Mutations in a nanobody modelled against a phosphopantetheine attachment site

The target was an Actinomycetes protein, or possibly one domain of it, annotated as a phosphopantetheine attachment site. The nanobody was directed at a mostly helical surface with adjoining loops. All structures and effects reported here were predicted by modelling and, though plausible, have not been tested.

Target sequence: MSEPRTAHNTEEIKRITVQWAAEILEEPEMTAQDNFLDLGGHSILALRLCRYAAERFGVEYDIMTLFEQDLAAAAEDLATKIASARSNPSGKE

Starting nanobody sequence: ELQLVESGGGLVQAGGSLTVSCAASGRTLSDKYLGWSRQAPGKERELVAGILSNGKLFYADTVKGRFTISRDNAKNTLYLQMNSLKPEDTAMYYCAAVEVTGPLDDTIYWGQGTQVTVSG

A model of the two together, with the target as the first chain:
């Protein structure tokens, strides 16, 4: 169905983010409108989620966004980082 | 097996400074995601500082500008330098490491914690 690709659109990143968060927190009913911290994403579990993103996309979530906003916002921020990293590989931060 | 042992906690007056340490044995801390979390009585454990990929650092807003996380690879030790301490910083401080075993497979190791008490 979907092609193997090096790029991902924002909606795909949201879906993946919800899937990872649901697995890490054991919350199968999570949606993109849920907050990671509110559903038990305390402490080191945020680092685990960041590691998943680093492995898959080469960039990490912003941890304060994970704690303060919904998963949709965290995924949108990650998508921006992914796009920036691929269009500017010289290491611009 | 990775083992983590915190030390350096104690009683300190408000405005003072304290460094807590996390000595690792069994495996290295290099290339791991690392963090310091704290838990005050009646509160959930919160991540206060972390080291992510490529040495990128995280600090919670409540400690930003006052706390410094660092790692000494030669000593296999993680540090948290805490300055301008407040009574609200009173907590058990735990170090943690995320050890990768596969793309979506890891183990989280925790120390047993060291108590920091800030009297004001």
């Amino acid at each position: 169905m979907s092609e193997p690709r090096t790029a991902h659109n924002t909606e795909e990143i949201k879906r993946i983010t919800v899937q990872w968060a649901a697995e890490i927190l054991e919350e199968p009913e999570m949606t993109a409108q849920d907050n990671f911290l509110d559903l038990g994403g305390h402490s080191i579990l945020a680092l685990r989620l960041c590691r998943y993103a680093a492995e898959r996309f080469g960039v990490e979530y912003d941890i304060m966004t994970l704690f303060e906003q919904d998963l949709a916002a965290a995924a949108e921020d990650l998508a921006t980082k992914i796009a920036s990293a691929r269009s500017n590989p010289s290491g611009k931060e | 097996e990775l083992q983590l042992v915190e030390s350096g906690g104690g009683l300190v007056q408000a405005g003072g400074s304290l460094t807590v340490s996390c000595a690792a044995s069994g495996r290295t801390l290099s290339d791991k995601y690392l963090g310091w979390s704290r838990q005050a009585p009646g509160k959930e454990r919160e991540l206060v500082a972390g080291i992510l990929s490529n040495g990128k650092l995280f600090y919670a807003d409540t400690v930003k500008g006052r706390f410094t996380i660092s790692r000494d690879n030669a000593k296999n030790t993680l540090y948290l330098q805490m300055n301008s301490l407040k009574p609200e910083d009173t907590a058990m401080y735990y170090c943690a490491a995320v050890e990768v075993t596969g793309p979506l497979d890891d183990t989280i190791y925790w120390g047993q914690g060291t108590q920091v008490t800030v009297s004001g």

Residues were numbered sequentially along each chain, without an antibody numbering scheme. Every mutation was made in the binder, and each variant was compared with the baseline, meaning the best design up to that point.

The first variant combined Val98 to Gly and Gly102 to Leu, both in CDR3, and predicted binding was much weaker. Val98 had rested against target Ile44, and the backbone of Gly102 had hydrogen-bonded to target Arg51. The variant could not be placed reliably on the target. Either the loss of a hydrophobic side chain or the loss of glycine's flexibility could have been responsible.

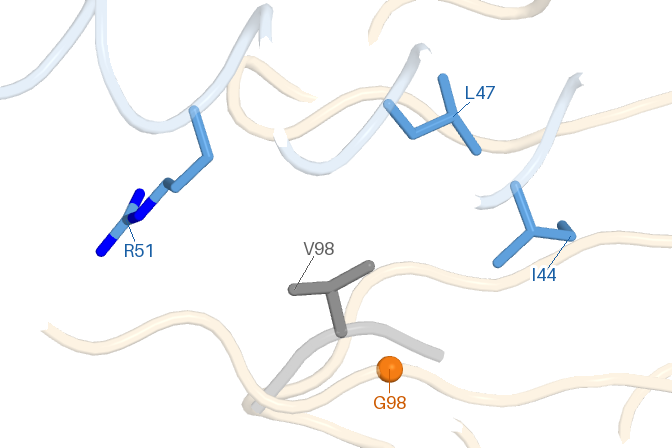
Val98 to Gly is shown near target Ile44, Leu47 and Arg51, with the old side chain in gray, the new one in orange and target residues in blue. Dashes in these pictures mark polar contacts in a single prediction; the description keeps to bonds found in a majority of the models.

Gly35 to Met in CDR1, together with Leu104 to Tyr in CDR3, sent computed binding sharply down. Gly35 had only grazed target Ile44 and Leu47, while Leu104 had lain against target Trp20 and Tyr52. No dependable complex emerged. Both replacements added bulk, so crowding was plausible at either position.

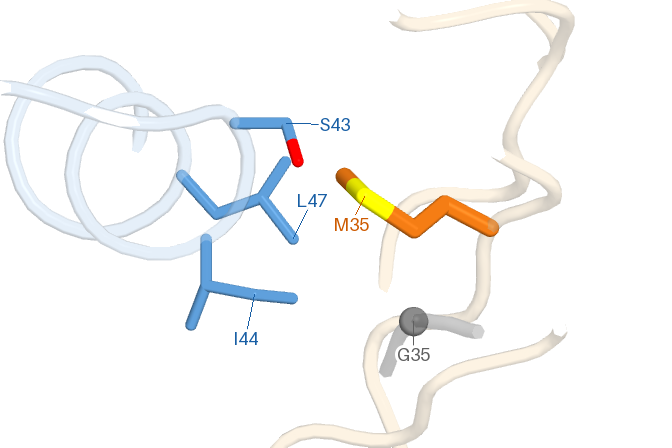
Gly35 to Met is shown with target Ser43, Ile44 and Leu47.

With Ser53 to Gly in CDR2 and Thr101 to Ile in CDR3, predicted affinity rose, and this variant became the baseline. Position 53 gave up its side-chain hydrogen bond to target Glu60 but kept the one from its backbone. Position 101 had no lasting contact before or after. Elsewhere, the hydrogen bond to target Ser43 passed from binder Ser37 to the backbone of binder Leu47, and binder Val98 gained contact with target Leu47. These shifts did not clearly explain the gain.

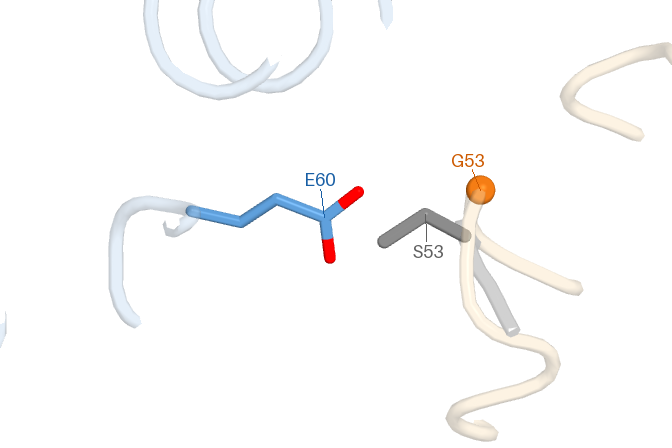
Ser53 to Gly is shown beside target Glu60.

Changing Phe58 to Leu in CDR2 reduced predicted binding. The phenyl ring had covered target Ile63, Met64 and Phe67, whereas leucine reached only Ile63. Leucine is also hydrophobic, so this nonpolar patch probably favored the breadth of an aromatic ring.

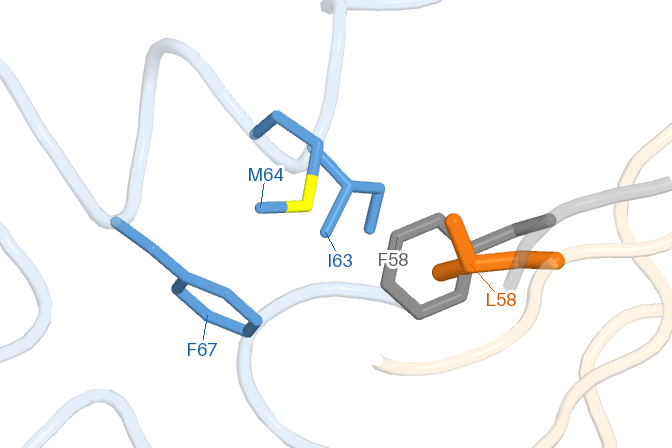
Phe58 to Leu is shown with target Ile63, Met64 and Phe67.

Gly35 to Arg, made alone, caused predicted affinity to fall steeply. The glycine had sat just within reach of target Leu47, and the arginine variant had no credible binding orientation. A long, charged side chain probably found too little room against this hydrophobic part of the target.

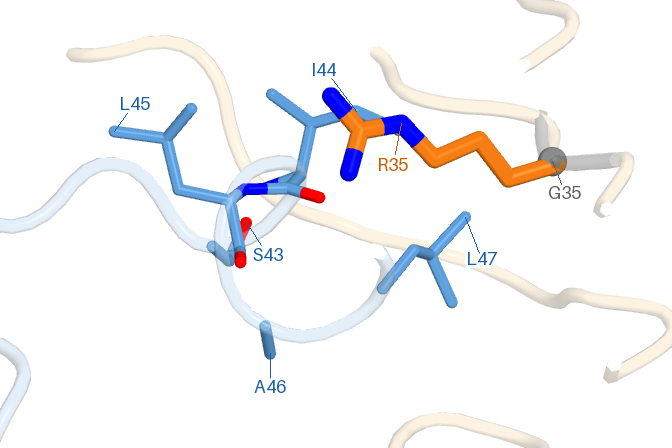
Gly35 to Arg is laid onto the earlier design's pose, near target Ser43, Ile44 and Leu47.

After Asn54 to Trp in CDR2, predicted binding was stronger, and the mutation was carried forward. Asparagine had made no consistent contact, but tryptophan spread over target Ala54, Gly58, Val59 and Glu60, where a helix gives way to a loop. Nearby, binder Leu52 gained contact with target Leu47 and Cys50. The small alanine and glycine of the target probably left a shallow surface on which the flat indole ring could lie.

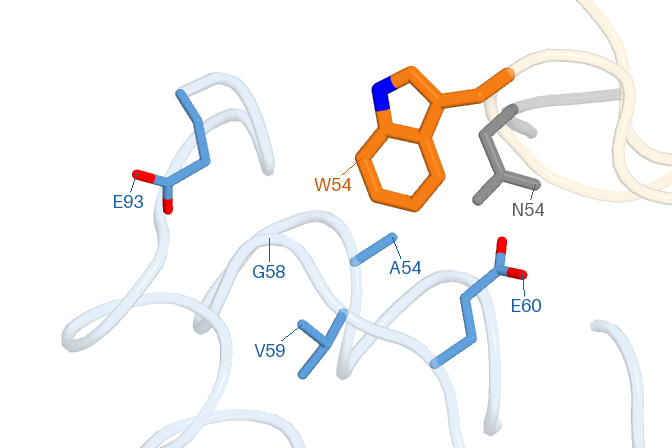
Asn54 to Trp is shown with target Ala54, Gly58, Val59 and Glu60.

Gly53 to Lys, next to the new tryptophan, made computed binding go down. The backbone hydrogen bond to target Glu60 remained, but the lysine formed no salt bridge with that acidic residue. The contacts offered little explanation, although the loop may have preferred a backbone shape that glycine adopts more easily.

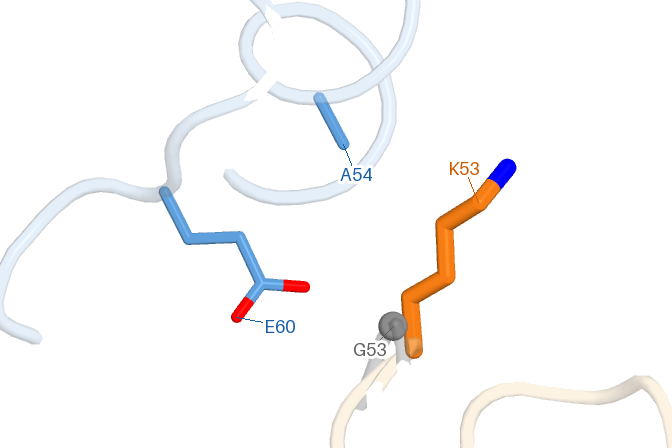
Gly53 to Lys is shown beside target Ala54 and Glu60.

When Tyr33 to Gln in CDR1 was paired with Trp54 to Val, predicted binding was greatly reduced. Tyr33 had pressed against target Leu47, Cys50, Arg51 and Glu60 and had hydrogen-bonded to Glu60, while Trp54 had covered the neighboring loop. Without these two rings, the binder had no well-defined position on the target. The share of the loss due to each mutation could not be separated.

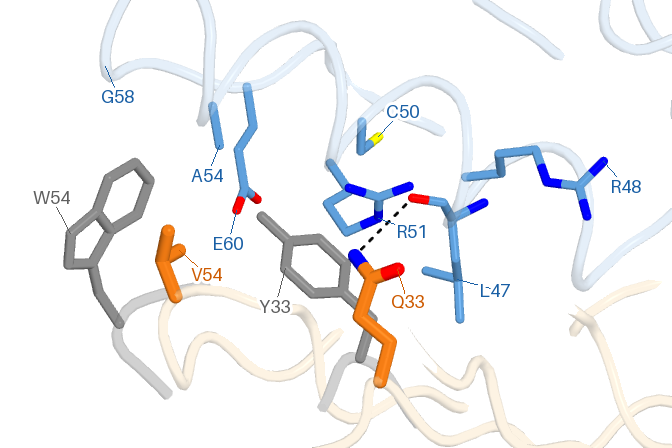
Tyr33 to Gln and Trp54 to Val are shown with target Leu47, Cys50, Arg51, Ala54, Gly58 and Glu60.

Ala96 to Met, at the base of CDR3, also left predicted binding much weaker. Both residues contacted target Ile44, so the longer chain found no new partner. Binder Val98 shifted from target Arg48 to Ile44, and binder Leu52 lost target Cys50. Methionine may have disturbed a close fit around target Ile44, though these modest changes did not fully account for so large a loss.

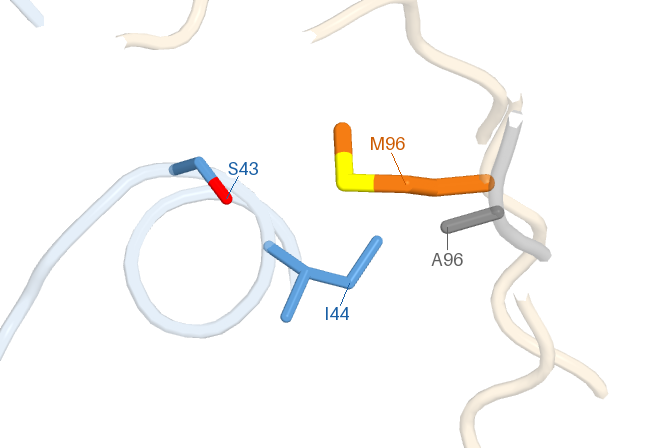
Ala96 to Met is shown with target Ser43 and Ile44.

The next variant carried Gly35 to Glu and Phe58 to Leu, and its predicted affinity fell far below the baseline. Gly35 had lightly touched target Ile44 and Leu47, and Phe58 had lain on target Ile63 and Met64. No reliable complex was obtained. Leu58 alone had done less harm in an earlier baseline, which suggested that glutamate added to the damage, perhaps by forcing bulk and charge into a tight nonpolar space.

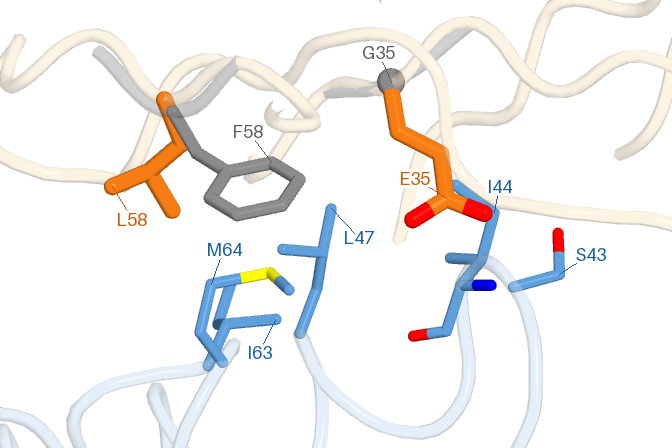
Gly35 to Glu and Phe58 to Leu are laid onto the earlier design's pose, near target Ile44, Leu47, Ile63 and Met64.

With Tyr33 to His as the only mutation, computed binding went down by a wide margin. The variant had no convincing placement on the target. Histidine retains an aromatic ring, but it is shorter and more polar. It probably could not both cover target Leu47, Cys50 and Arg51 and reach target Glu60 as tyrosine had.

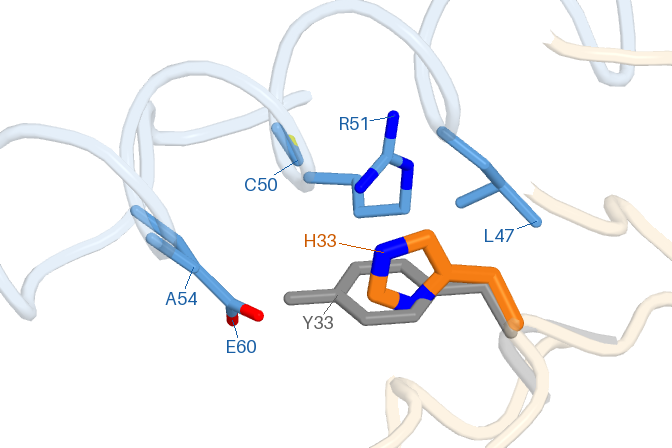
Tyr33 to His is laid onto the earlier design's pose, with target Leu47, Cys50, Arg51 and Glu60.

Leu104 to Gly weakened predicted binding. Leucine had nestled against target Trp20 and Tyr52, with a backbone hydrogen bond to Tyr52, whereas glycine held no stable contact. Binder Asp106 also lost its packing against target Arg48 and Arg51 and its salt bridge to Arg51. The leucine therefore appeared to act as a hydrophobic anchor that held this stretch of CDR3 in place for charge pairing.

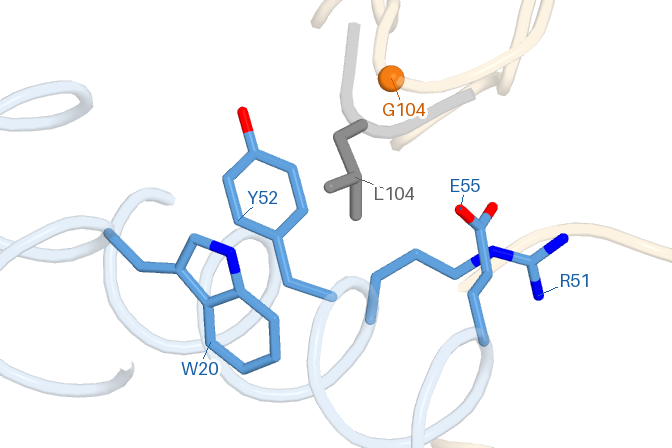
Leu104 to Gly is shown with target Trp20, Arg51, Tyr52 and Glu55.

For Phe58 to Arg, predicted affinity fell sharply. The phenyl ring had sat on target Ile63 and Met64, and with arginine the arrangement of the complex became uncertain. Those nonpolar side chains offer nothing to compensate a buried charge, which may explain why arginine fared worse than leucine had.

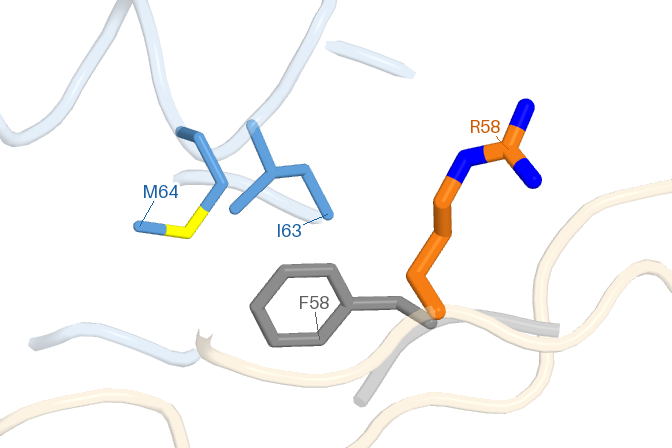
Phe58 to Arg is shown beside target Ile63 and Met64.

Leu52 to Ile in CDR2, combined with Gly102 to Glu, greatly reduced predicted binding. Leucine had contacted target Leu47, Cys50, Glu60 and Ile63, but isoleucine, which branches closer to the backbone, kept only Leu47 and Glu60. Position 102 went from brushing target Arg51 to brushing target Glu55, a residue of like charge. Binder Trp54 also lost target Val59. Poorer packing, charge repulsion or both could have contributed.

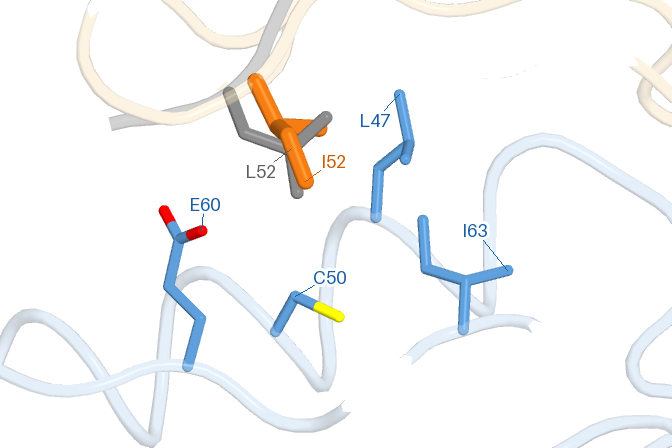
Leu52 to Ile is shown with target Leu47, Cys50, Glu60 and Ile63.

Following Tyr33 to Lys, predicted binding was far weaker. Lysine could in principle have paired with target Glu60, but no trustworthy binding mode was found. Its flexible chain probably could not replace the ring against target Leu47 and Cys50, and its charge would have lain near target Arg51.

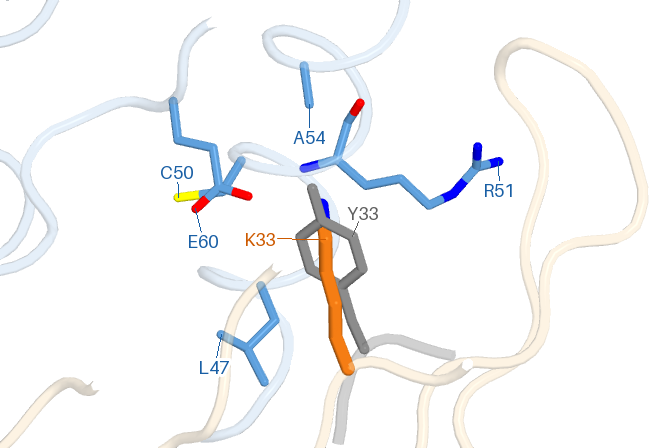
Tyr33 to Lys is laid onto the earlier design's pose, with target Leu47, Cys50, Arg51 and Glu60.

Gly53 to Ser restored the starting residue, and computed binding went steeply down. Serine regained its side-chain hydrogen bond to target Glu60, but binder Tyr33 stopped packing against that glutamate, and binder Leu47 lost target Ile63. An added hydrogen bond was thus no guarantee of a better interface. Since serine cost more than the larger lysine, loop geometry seemed a likelier cause than size alone. The result also suggested that Gly53 had driven the earlier gain it shared with Ile101.

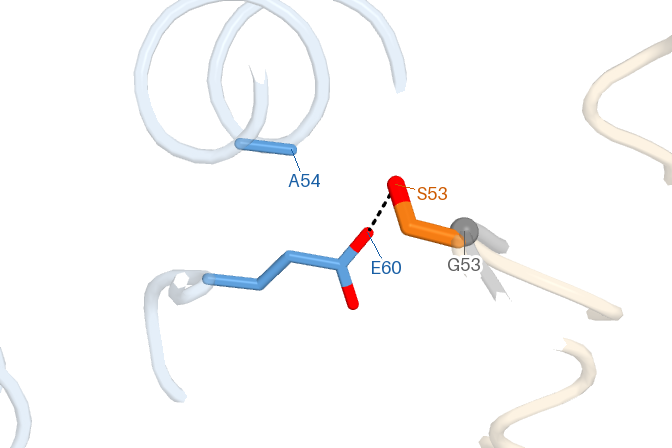
Gly53 to Ser is shown beside target Ala54 and Glu60.

Phe58 to Tyr left predicted binding essentially unchanged, and the baseline kept phenylalanine. Tyrosine contacted the same target residues, Ile63 and Met64, and its hydroxyl added no hydrogen bond. Together with the leucine and arginine variants, this pointed to the aromatic ring as the useful feature.

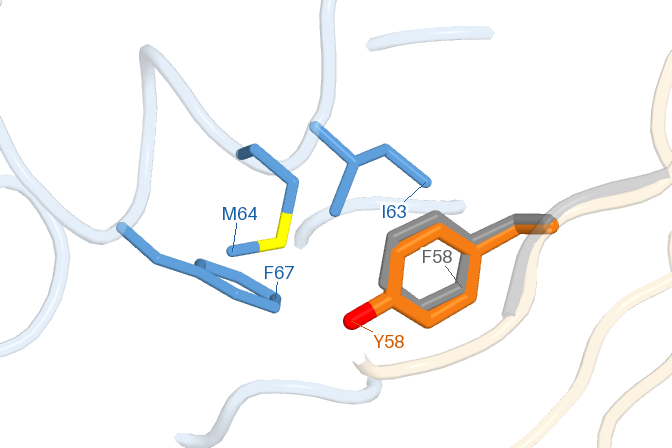
Phe58 to Tyr is shown with target Ile63, Met64 and Phe67.

Val98 to Ile improved predicted binding and was kept. In the baseline, valine had packed only against target Arg48, whereas isoleucine also reached target Ile44 and Leu47. One extra carbon probably filled a small gap along this helix while preserving the branched shape of valine.

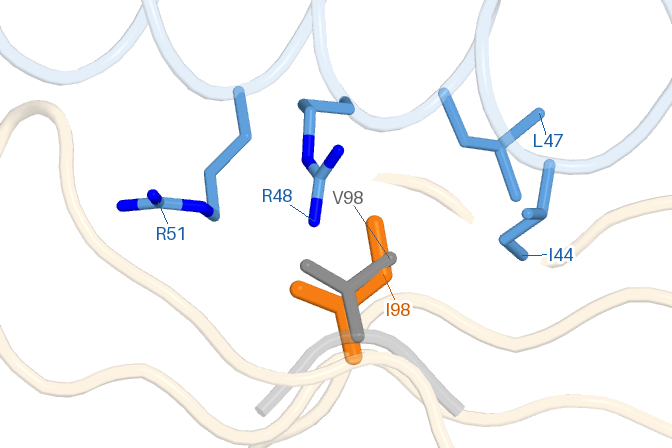
Val98 to Ile is shown with target Ile44, Leu47, Arg48 and Arg51.

The best design overall carried Ser53 to Gly, Asn54 to Trp, Val98 to Ile and Thr101 to Ile. Its predicted binding was much stronger than that of the starting nanobody, and its interface was modelled with confidence.

Final nanobody sequence: ELQLVESGGGLVQAGGSLTVSCAASGRTLSDKYLGWSRQAPGKERELVAGILGWGKLFYADTVKGRFTISRDNAKNTLYLQMNSLKPEDTAMYYCAAIEVIGPLDDTIYWGQGTQVTVSG

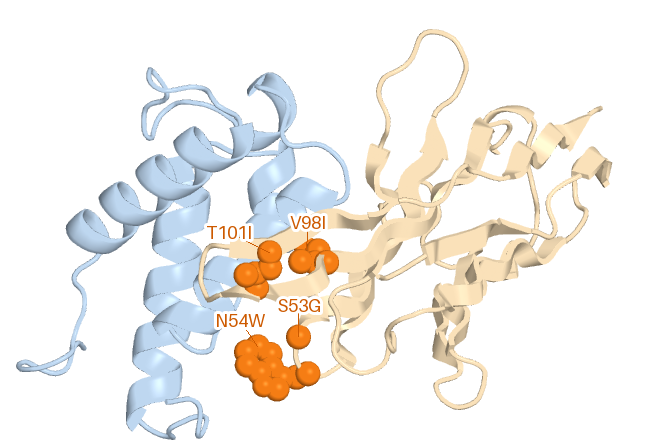
The whole final complex is shown with the target in pale blue, the binder in pale orange and the side chains that differ from the start as orange spheres.

The predictions favored a binder that fitted hydrophobic side chains closely around target Ile44 and Leu47. Binder Ile98 reached both, while binder Ala96, Ile108 and Trp110 surrounded Ile44. Aromatic residues were preferred at several binder positions: tyrosine at 33 to cover the helix and hydrogen-bond to target Glu60, tryptophan at 54 over the adjoining loop, and phenylalanine or tyrosine at 58 against target Ile63 and Met64. In CDR3, Leu104 rested on target Trp20 and Tyr52 and appeared to help Asp106 pair with target Arg48 and Arg51. Binder Leu52 and Gly102 were also retained, although neither was tested alone.

The predictions favored keeping glycine at binder positions 35 and 53 and alanine at 96. The changes to avoid were added bulk or charge at those positions, replacement of Tyr33, loss of the ring at 58 and removal of the hydrophobic side chain at 104.